Researcher: The target is a pimeloyl-ACP methyl ester carboxylesterase from Streptomyces. Its site is a largely nonpolar surface of helices and strands, with some charged side chains.

Target sequence: MVRCIAETLDAHGVPEAVVVGHSLGGLVAVEYARAYPDRVRAAVNLDGFWWRREYPGAEQVTEGLLASVGAVAPAGYIEQQITNSARFGVPADRAEAAARAAARPLSDGTWQTLPERAAALEIVDELHRLGAPGVTAWLDGVDRPLLMVQAARRLPPAPGMEWFDEFSARFAREVSDELAVVSRTRPTISVERIDATHPMILETPEAVARLVAGFVRALPD

Starting minibinder, 67 residues: MEKLPGGIYVFSVDSEDIDFDDEDVKHVKPFLKALLKELKDEPVRILFIPDEKGGPLALILVLVKKK

Structure prediction before any mutation:
């Protein structure tokens, strides 16, 4: 993915740009700024944080992820995604569009979720590699301006999922604490918390756009 | 909208010209429209870089200064 950004910029004759990513794309945006500092005016990470493979509790979380990646979803997939996304404050029409982008209809009325399993497993390995240093060390090698945006809200736990809520809260707190240190010690790194959940670009697109645009306008010429 | 090798899409930065009927990117249309509205006085292009692994799991945008 990082090389794909550089190749795209070369194909358009663009020597330098602001790179904005959400979730996995946020991790990749920061990694692009590390690897290609001369091609990066600034990078924006919209809630792209991951843990190292051996993070406490991560084995069970990873097992749950791997159980669902690349799976064939039942005929009610779109409606289920609308219902699930409503818990994140995502409107039904956006949730439907996101669900259709994330799967391919099959002839029997079921849905092949994307990416398919082999590619999804590669992505999980990449996430663990990118999360391995921890936030402070991860950002230490980046000398370009950064905007790091963290979601300020999480879902209430579903019944029987209290362990996942505890895991998520612990990890979110550790990220928040590290970003606070980074914000105080690294003047080129801006840190924001937004009143949204993880799918913030679907939940509150206008608020996210204001943060990104404000950061871009404030960049020195 | 122009498709490039590797599944990359290029968009006009003119806010009135974004027509995202493509099912791969329709869900990010509100965010892209809001961003273009906020940046309307900035000379930028937006390049959308879709997930090359076969899905919209990783949103990556590139904001390119026109001059």
């Amino acid at each position: 993915m990082v090389r794909c950004i550089a190749e795209t910029l070369d194909a358009h004759g663009v020597p330098e740009a602001v790179v904005v990513g959400h979730s996995l794309g946020g991790l990749v945006a920061v990694e692009y700024a590390r690897a290609y500092p001369d091609r990066v005016r600034a990078a924006v990470n919209l809630d792209g944080f991951w843990w190292r493979r051996e993070y406490p509790g991560a084995e069970q979380v990873t097992e749950g992820l791997l159980a669902s990646v690349g799976a064939v979803a039942p005929a009610g997939y779109i409606e289920q995604q609308i219902t699930n996304s409503a818990r994140f404050g995502v409107p039904a029409d956006r949730a439907e569009a996101a669900a259709r982008a994330a799967a391919r209809p099959l002839s029997d009325g079921t849905w092949q979720t994307l990416p398919e399993r082999a590619a999804a497993l590669e992505i999980v390995d990449e996430l663990h590699r990118l999360g391995a240093p921890g936030v402070t060390a991860w950002l230490d090698g980046v000398d370009r301006p950064l905007l790091m945006v963290q979601a300020a809200r999480r879902l209430p736990p579903a019944p029987g999922m209290e362990w996942f809520d505890e895991f998520s809260a612990r990890f979110a707190r550790e990220v928040s604490d590290e970003l606070a240190v980074v914000s105080r010690t690294r003047p080129t790194i801006s840190v924001e918390r937004i009143d949204a959940t993880h799918p913030m670009i679907l939940e509150t697109p206008e608020a996210v756009a204001r943060l990104v645009a404000g950061f871009v306008r404030a960049l020195p010429d | 909208m122009e498709k490039l090798p590797g599944g990359i899409y290029v968009f006009s930065v003119d806010s009135e010209d974004i027509d995202f009927d493509d099912e791969d990117v329709k869900h990010v249309k509100p965010f892209l429209k809001a961003l273009l509205k906020e940046l309307k006085d900035e000379p930028v292009r937006i390049l959308f870089i879709p997930d090359e692994k076969g899905g919209p799991l990783a949103l990556i945008l590139v904001l390119v200064k026109k001059k």

How do they meet?

Modeller: All structures and binding effects here are computed, not measured, and may be mistaken. Mutations always refer to the binder, while three-letter names refer to the target unless I say otherwise. The binder's helix lies along the stretch from Ile201 to Arg217, and its strands cover Ile5, Thr8, His12 and Val18.

Researcher: The first trial changes leucine 4 to histidine and leucine 59 to phenylalanine. What happens?

Modeller: Predicted affinity is about the same, so the start remains the incumbent, our best design so far. On strand 4, phenylalanine reaches His22 and Ile201 where leucine only grazed Val20. On strand 1, position 4 loosens against His12.

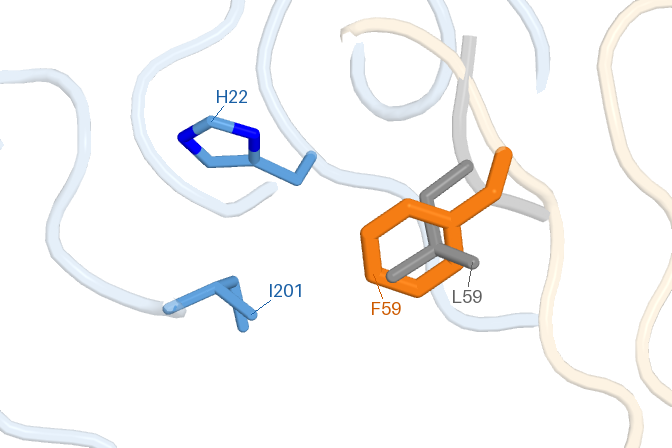
Leucine 59 to phenylalanine near His22 and Ile201, with the old side chain gray, the new orange and target residues blue. Throughout, dashed lines are the polar contacts of just the one model drawn; the text follows the consensus of the predictions, so the two can differ.

Researcher: And proline 5 to glutamate, glutamate 16 to aspartate and glutamate 42 to histidine?

Modeller: They are predicted to be harmless, but aren't kept. Positions 5 and 16 make no lasting target contact, and loop position 42 rests on Arg217 with either side chain.

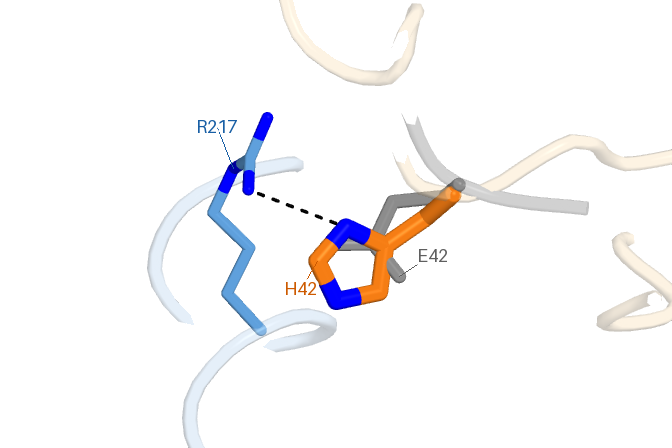
Glutamate 42 to histidine, beside Arg217.

Researcher: What about aspartate 24 to lysine and leucine 57 to isoleucine, both in loops?

Modeller: The design ties with the incumbent by the score, and ties are set aside. The binder shifts, position 24 loses its faint touch on Ala101, and the previously free position 57 meets Leu24 and Pro115.

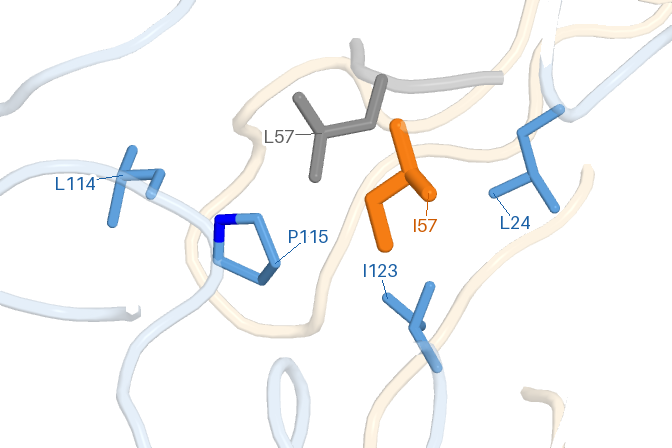
Leucine 57 to isoleucine, with Leu24, Leu114, Pro115 and Ile123.

Researcher: Phenylalanine 31 to leucine, with isoleucine 60 to phenylalanine?

Modeller: Predicted binding hardly changes. In a shifted pose, helix position 31 gives up Ala209, while position 60 on strand 4 extends beyond Ile5 to Val19, Val28 and Ala29. Loss and gain may cancel.

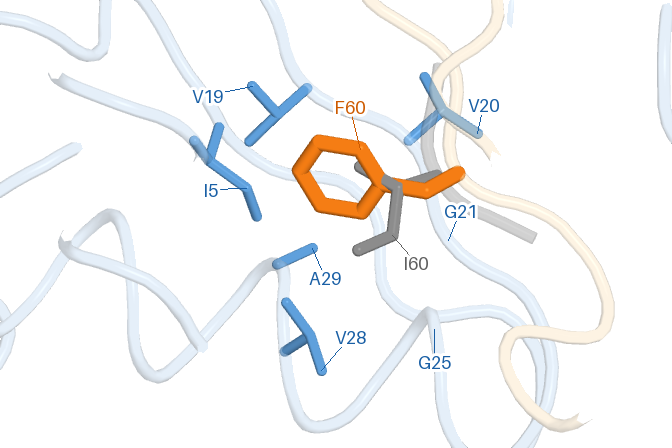
Isoleucine 60 to phenylalanine, among Ile5, Val19, Val28 and Ala29.

Researcher: How do alanine 34 to tyrosine, leucine 35 to tyrosine and valine 62 to isoleucine fare?

Modeller: They make a poorer predicted binder and are dropped. Both helix tyrosines retain the old contacts, position 34 adds Pro205, and position 62 still only skims the target. The binder moves, however, and its residues 26 and 27 leave Ala97. Two bulky rings may be hard to seat here.

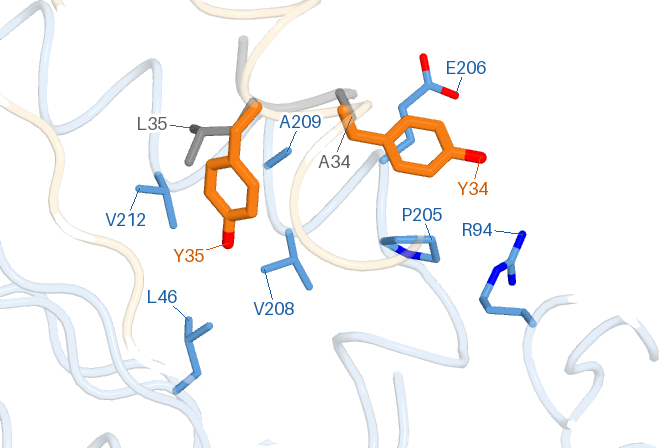
Alanine 34 and leucine 35 to tyrosine, near Pro205, Glu206, Ala209 and Val212.

Researcher: Leucine 4 to methionine and glutamate 42 to aspartate?

Modeller: This pair is predicted to be harmless. The pose shifts, methionine leaves His12, and the shorter aspartate scarcely reaches Arg217, suggesting that neither original contact is essential.

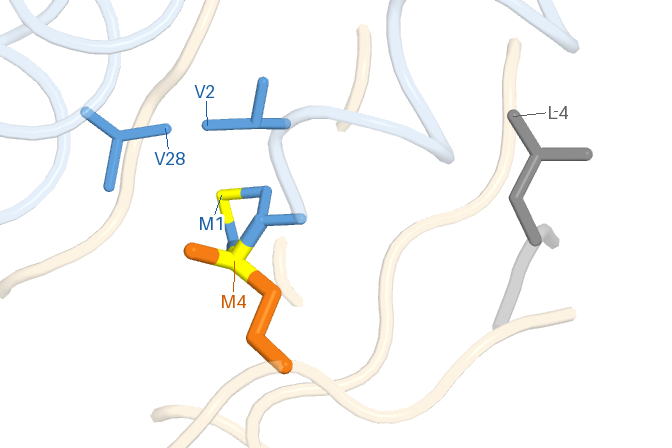
Leucine 4 to methionine, with Met1, Val2 and Val28 and the old binder overlaid on the new pose.

Researcher: What of leucine 47 to isoleucine, aspartate 51 to glutamate and glutamate 52 to aspartate?

Modeller: Predicted affinity holds steady. On strand 3, position 47 trades glancing contacts with Thr8 and Leu9 for one with Val14. Both loop residues stay acidic and unengaged.

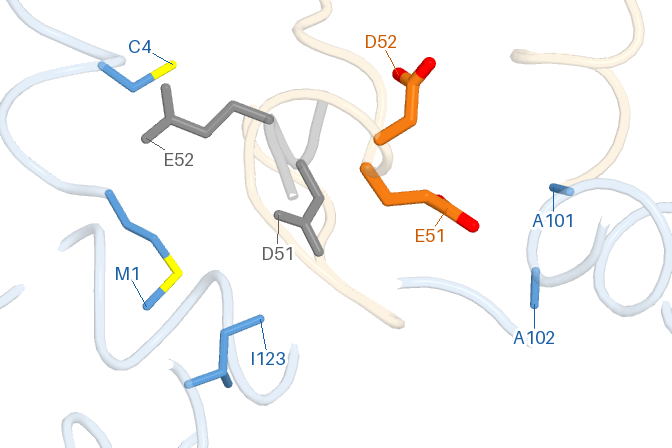
Aspartate 51 to glutamate and glutamate 52 to aspartate, with Met1, Ala101 and Ile123.

Researcher: Glutamate 42 to tryptophan, glycine 54 to tryptophan and isoleucine 60 to tyrosine?

Modeller: The result is neither superior nor inferior by the score. Position 42 moves from Arg217 to Val18 and Val216, loop position 54 gains Met1, Ala119 and Ile123, and position 60 adds Gly25 and Val28. The contacts don't explain why this extra packing brings nothing.

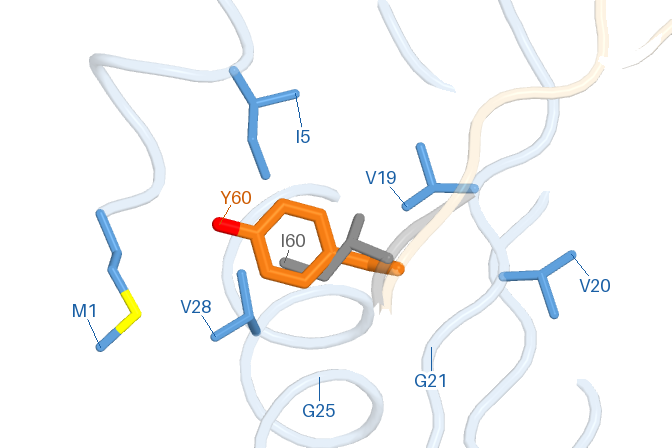
Isoleucine 60 to tyrosine, near Ile5, Gly25 and Val28.

Researcher: And leucine 4 to asparagine, isoleucine 8 to serine and leucine 59 to proline?

Modeller: They leave predicted binding much as it was. Asparagine hydrogen-bonds to His12, perhaps offsetting the packing on Cys4 and Thr8 that the small serine gives up on strand 2. Position 59 remains in marginal contact.

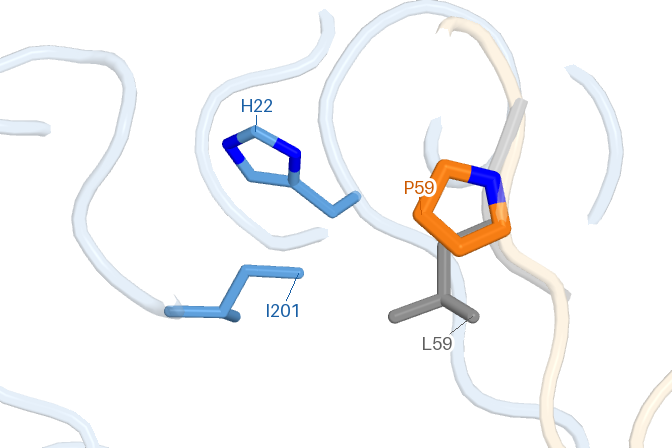
Leucine 59 to proline, with His22 and Ile201.

Researcher: What follows from leucine 4 to histidine, proline 30 to histidine and glutamate 52 to tryptophan?

Modeller: Predicted affinity increases, and this becomes the incumbent. Where glutamate had no stable partner, tryptophan lies against the nonpolar Met1, Leu24, Val28 and Ile123. In the helix, histidine 30 retains proline's packing and adds a hydrogen bond to Arg94. Either gain could be responsible, while position 4 simply stays on His12.

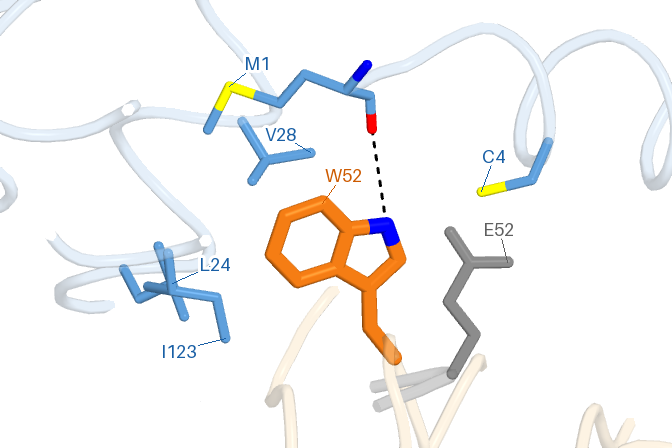
Glutamate 52 to tryptophan, among Met1, Leu24, Val28 and Ile123.

Researcher: On that design, glycine 54 to lysine, alanine 58 to isoleucine and leucine 59 to phenylalanine?

Modeller: Together they are predicted to improve binding, and all carry forward. Light touches give way to packing: lysine on Ala119 and Ile123, the loop isoleucine on Leu24, and phenylalanine on Ile201. Larger side chains plausibly cover this greasy surface better, though the same phenylalanine brought no net gain in the first trial.

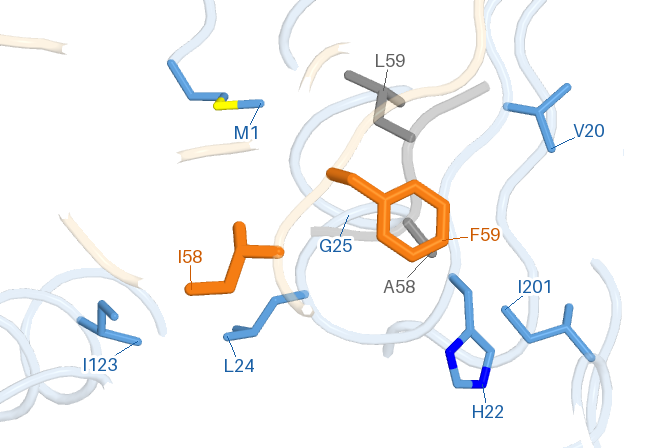
Alanine 58 to isoleucine and leucine 59 to phenylalanine, near His22, Leu24 and Ile201.

Researcher: Glutamate 42 to histidine, glycine 55 to glutamine and valine 62 to glutamine?

Modeller: That set is predicted to be harmful, so the incumbent stands. Position 42 keeps Arg217, and loop position 55 loses a slight touch on Leu114. As the binder shifts, position 62 on strand 4 swaps Leu9 for Val14. A polar amide may suit those nonpolar neighbors poorly.

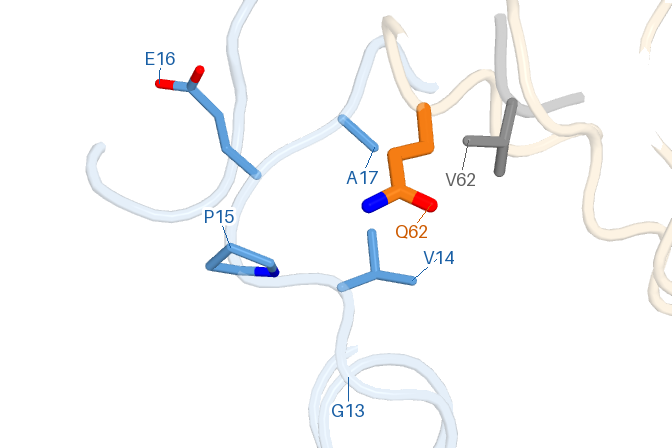
Valine 62 to glutamine, near Val14 and Ala17, with the old binder overlaid on the new pose.

Researcher: How about valine 10 to alanine, leucine 39 to valine and leucine 63 to lysine?

Modeller: Predicted affinity decreases, and none is kept. The smaller residues lose packing on Cys4 and Ala213, respectively, and the pose changes. On strand 4, lysine forms a salt bridge with Asp221 but forfeits leucine's packing on Val18 and Val20 and its backbone hydrogen bond to Val18. The charge pair probably cannot repay these losses.

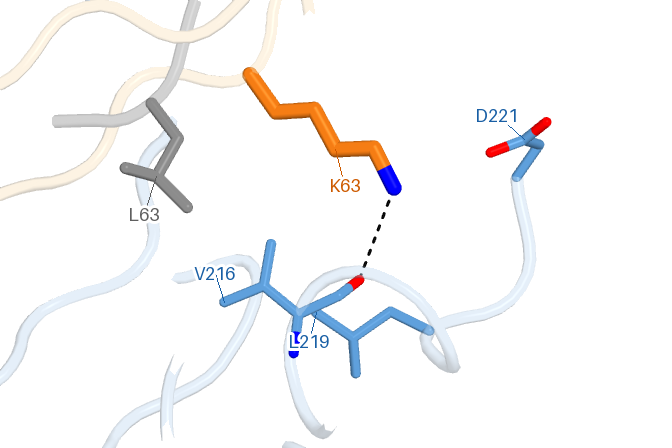
Leucine 63 to lysine, near Val216, Leu219 and Asp221, with the old binder overlaid on the new pose.

Researcher: Serine 12 to valine and proline 56 to leucine?

Modeller: The variant is inferior by the score and is discarded. Valine on strand 2 sits more firmly on Thr8 and His12, while loop position 56 moves from Ala101 to Leu24 and Val28. The binder shifts, and its Leu57 leaves Ala98 and Ala101. The rigid proline may have held that loop in place.

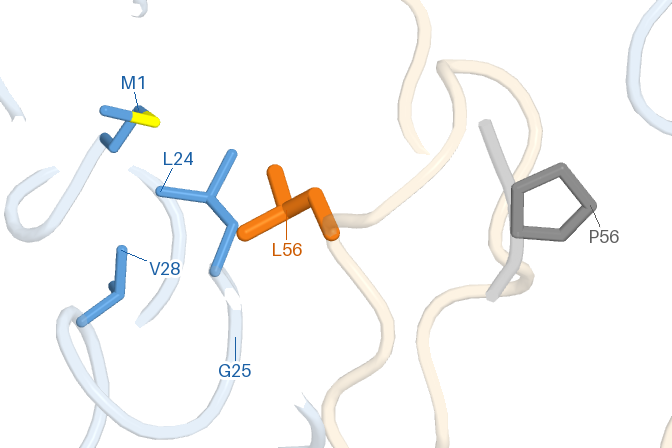
Proline 56 to leucine, near Leu24 and Val28, with the old binder overlaid on the new pose.

Researcher: What about glutamate 38 to proline, aspartate 51 to proline and lysine 54 to tyrosine?

Modeller: These are predicted to impair binding and go no further. Glutamate lay against Ala209, Arg210 and Ala213, with a backbone hydrogen bond to Arg217. Proline retains only Ala213 and may distort the binder's helix. Position 51 also loses Met1, which position 54 picks up in place of Ala119.

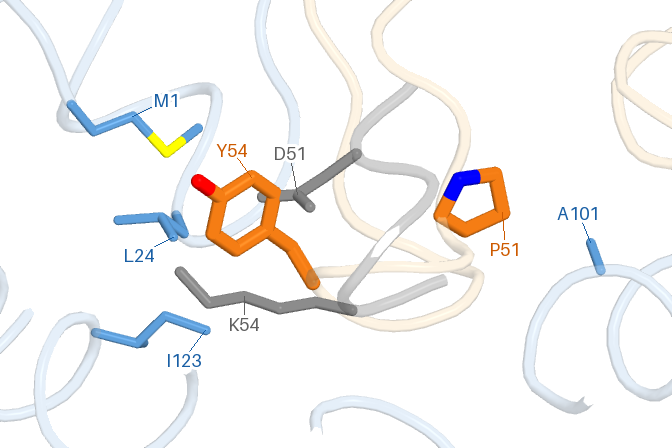
Aspartate 51 to proline and lysine 54 to tyrosine, with Met1, Leu24, Ala101 and Ile123.

Researcher: Valine 10 to serine and isoleucine 49 to leucine?

Modeller: This is a better predicted binder and the new incumbent. On strand 2, position 10 exchanges packing on Cys4 for packing and a hydrogen bond with His12, whose ring suits a hydroxyl partner. Position 49 on strand 3 stays on Thr8. The new bond is a plausible cause, but the mutations aren't separated.

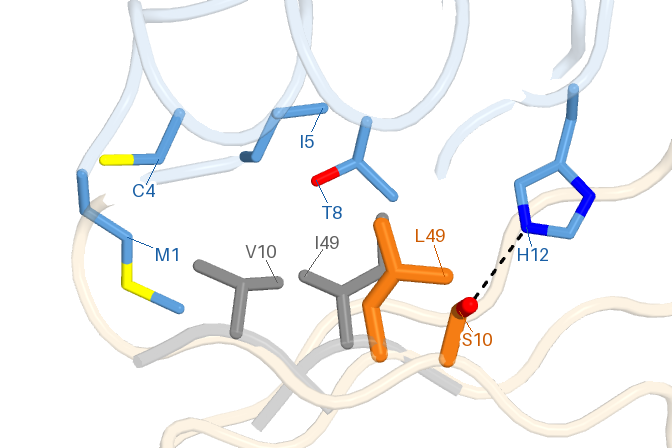
Valine 10 to serine and isoleucine 49 to leucine, near Cys4, Thr8 and His12.

Researcher: And leucine 49 to aspartate with phenylalanine 59 to tyrosine?

Modeller: Predicted affinity decreases sharply, so both are rejected. Aspartate loses Thr8, whereas tyrosine keeps Ile201 and adds packing and a backbone hydrogen bond with His22. Placing a charge at a nonpolar strand position seems the likelier cause.

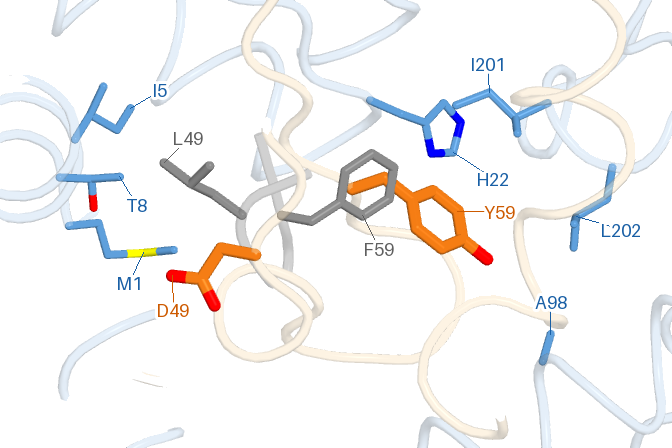
Leucine 49 to aspartate and phenylalanine 59 to tyrosine, with Thr8, His22 and Ile201.

Researcher: Alanine 34 to glutamate and leucine 57 to methionine?

Modeller: The pair is predicted to be helpful and is kept. Glutamate adds Pro205 but sits near the like-charged Glu206, and methionine covers Ala98, Ala101 and Ala102 just as leucine did. Those contacts don't clearly explain the gain. Elsewhere, the binder's Trp52 gains a backbone hydrogen bond to Arg104 and its Ile58 reaches Pro115, so the loop may settle better.

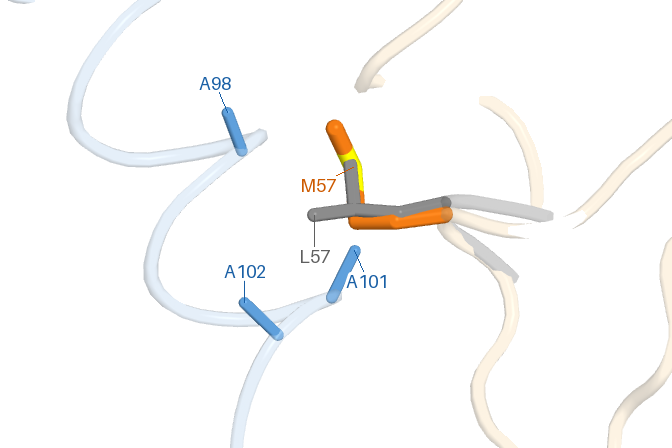
Leucine 57 to methionine, against Ala98, Ala101 and Ala102.

Researcher: Which design is best overall?

Modeller: That last one, a far better predicted binder than the start, with a confidently modelled interface. It carries the binder's new His4, Ser10, His30, Glu34, Leu49, Trp52, Lys54, Met57, Ile58 and Phe59.

Final sequence: MEKHPGGIYSFSVDSEDIDFDDEDVKHVKHFLKELLKELKDEPVRILFLPDWKKGPMIFILVLVKKK

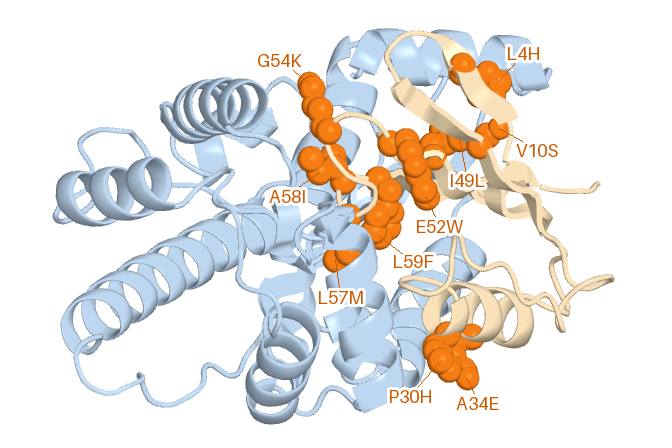
The final complex, with the target pale blue, the binder pale orange and side chains that differ from the start as orange spheres.

Researcher: So what does this target want from a binder?

Modeller: The predictions favor a broad nonpolar interface secured by hydrogen bonds. On the binder's helix, hydrophobic residues at 31, 35 and 39 cover the stretch from Ile201 to Val216, and glutamate 38 lies along Ala209, Arg210 and Ala213. Strand 4 pairs its backbone with Val18 and Val20 and presents nonpolar side chains at 60, 62 and 63.

They also favor a small hydrogen-bonding residue at 10 facing His12, an aliphatic residue at 49, and a loop with tryptophan at 52, proline at 56, methionine at 57 and isoleucine at 58. Positions 4 and 42 appear tolerant.

They argue against aspartate at 49, polar replacements at 62 and 63, proline at 38 and paired tyrosines at 34 and 35, and extra contact alone often brings no predicted gain. Because every trial combines mutations, each single-position preference remains an inference.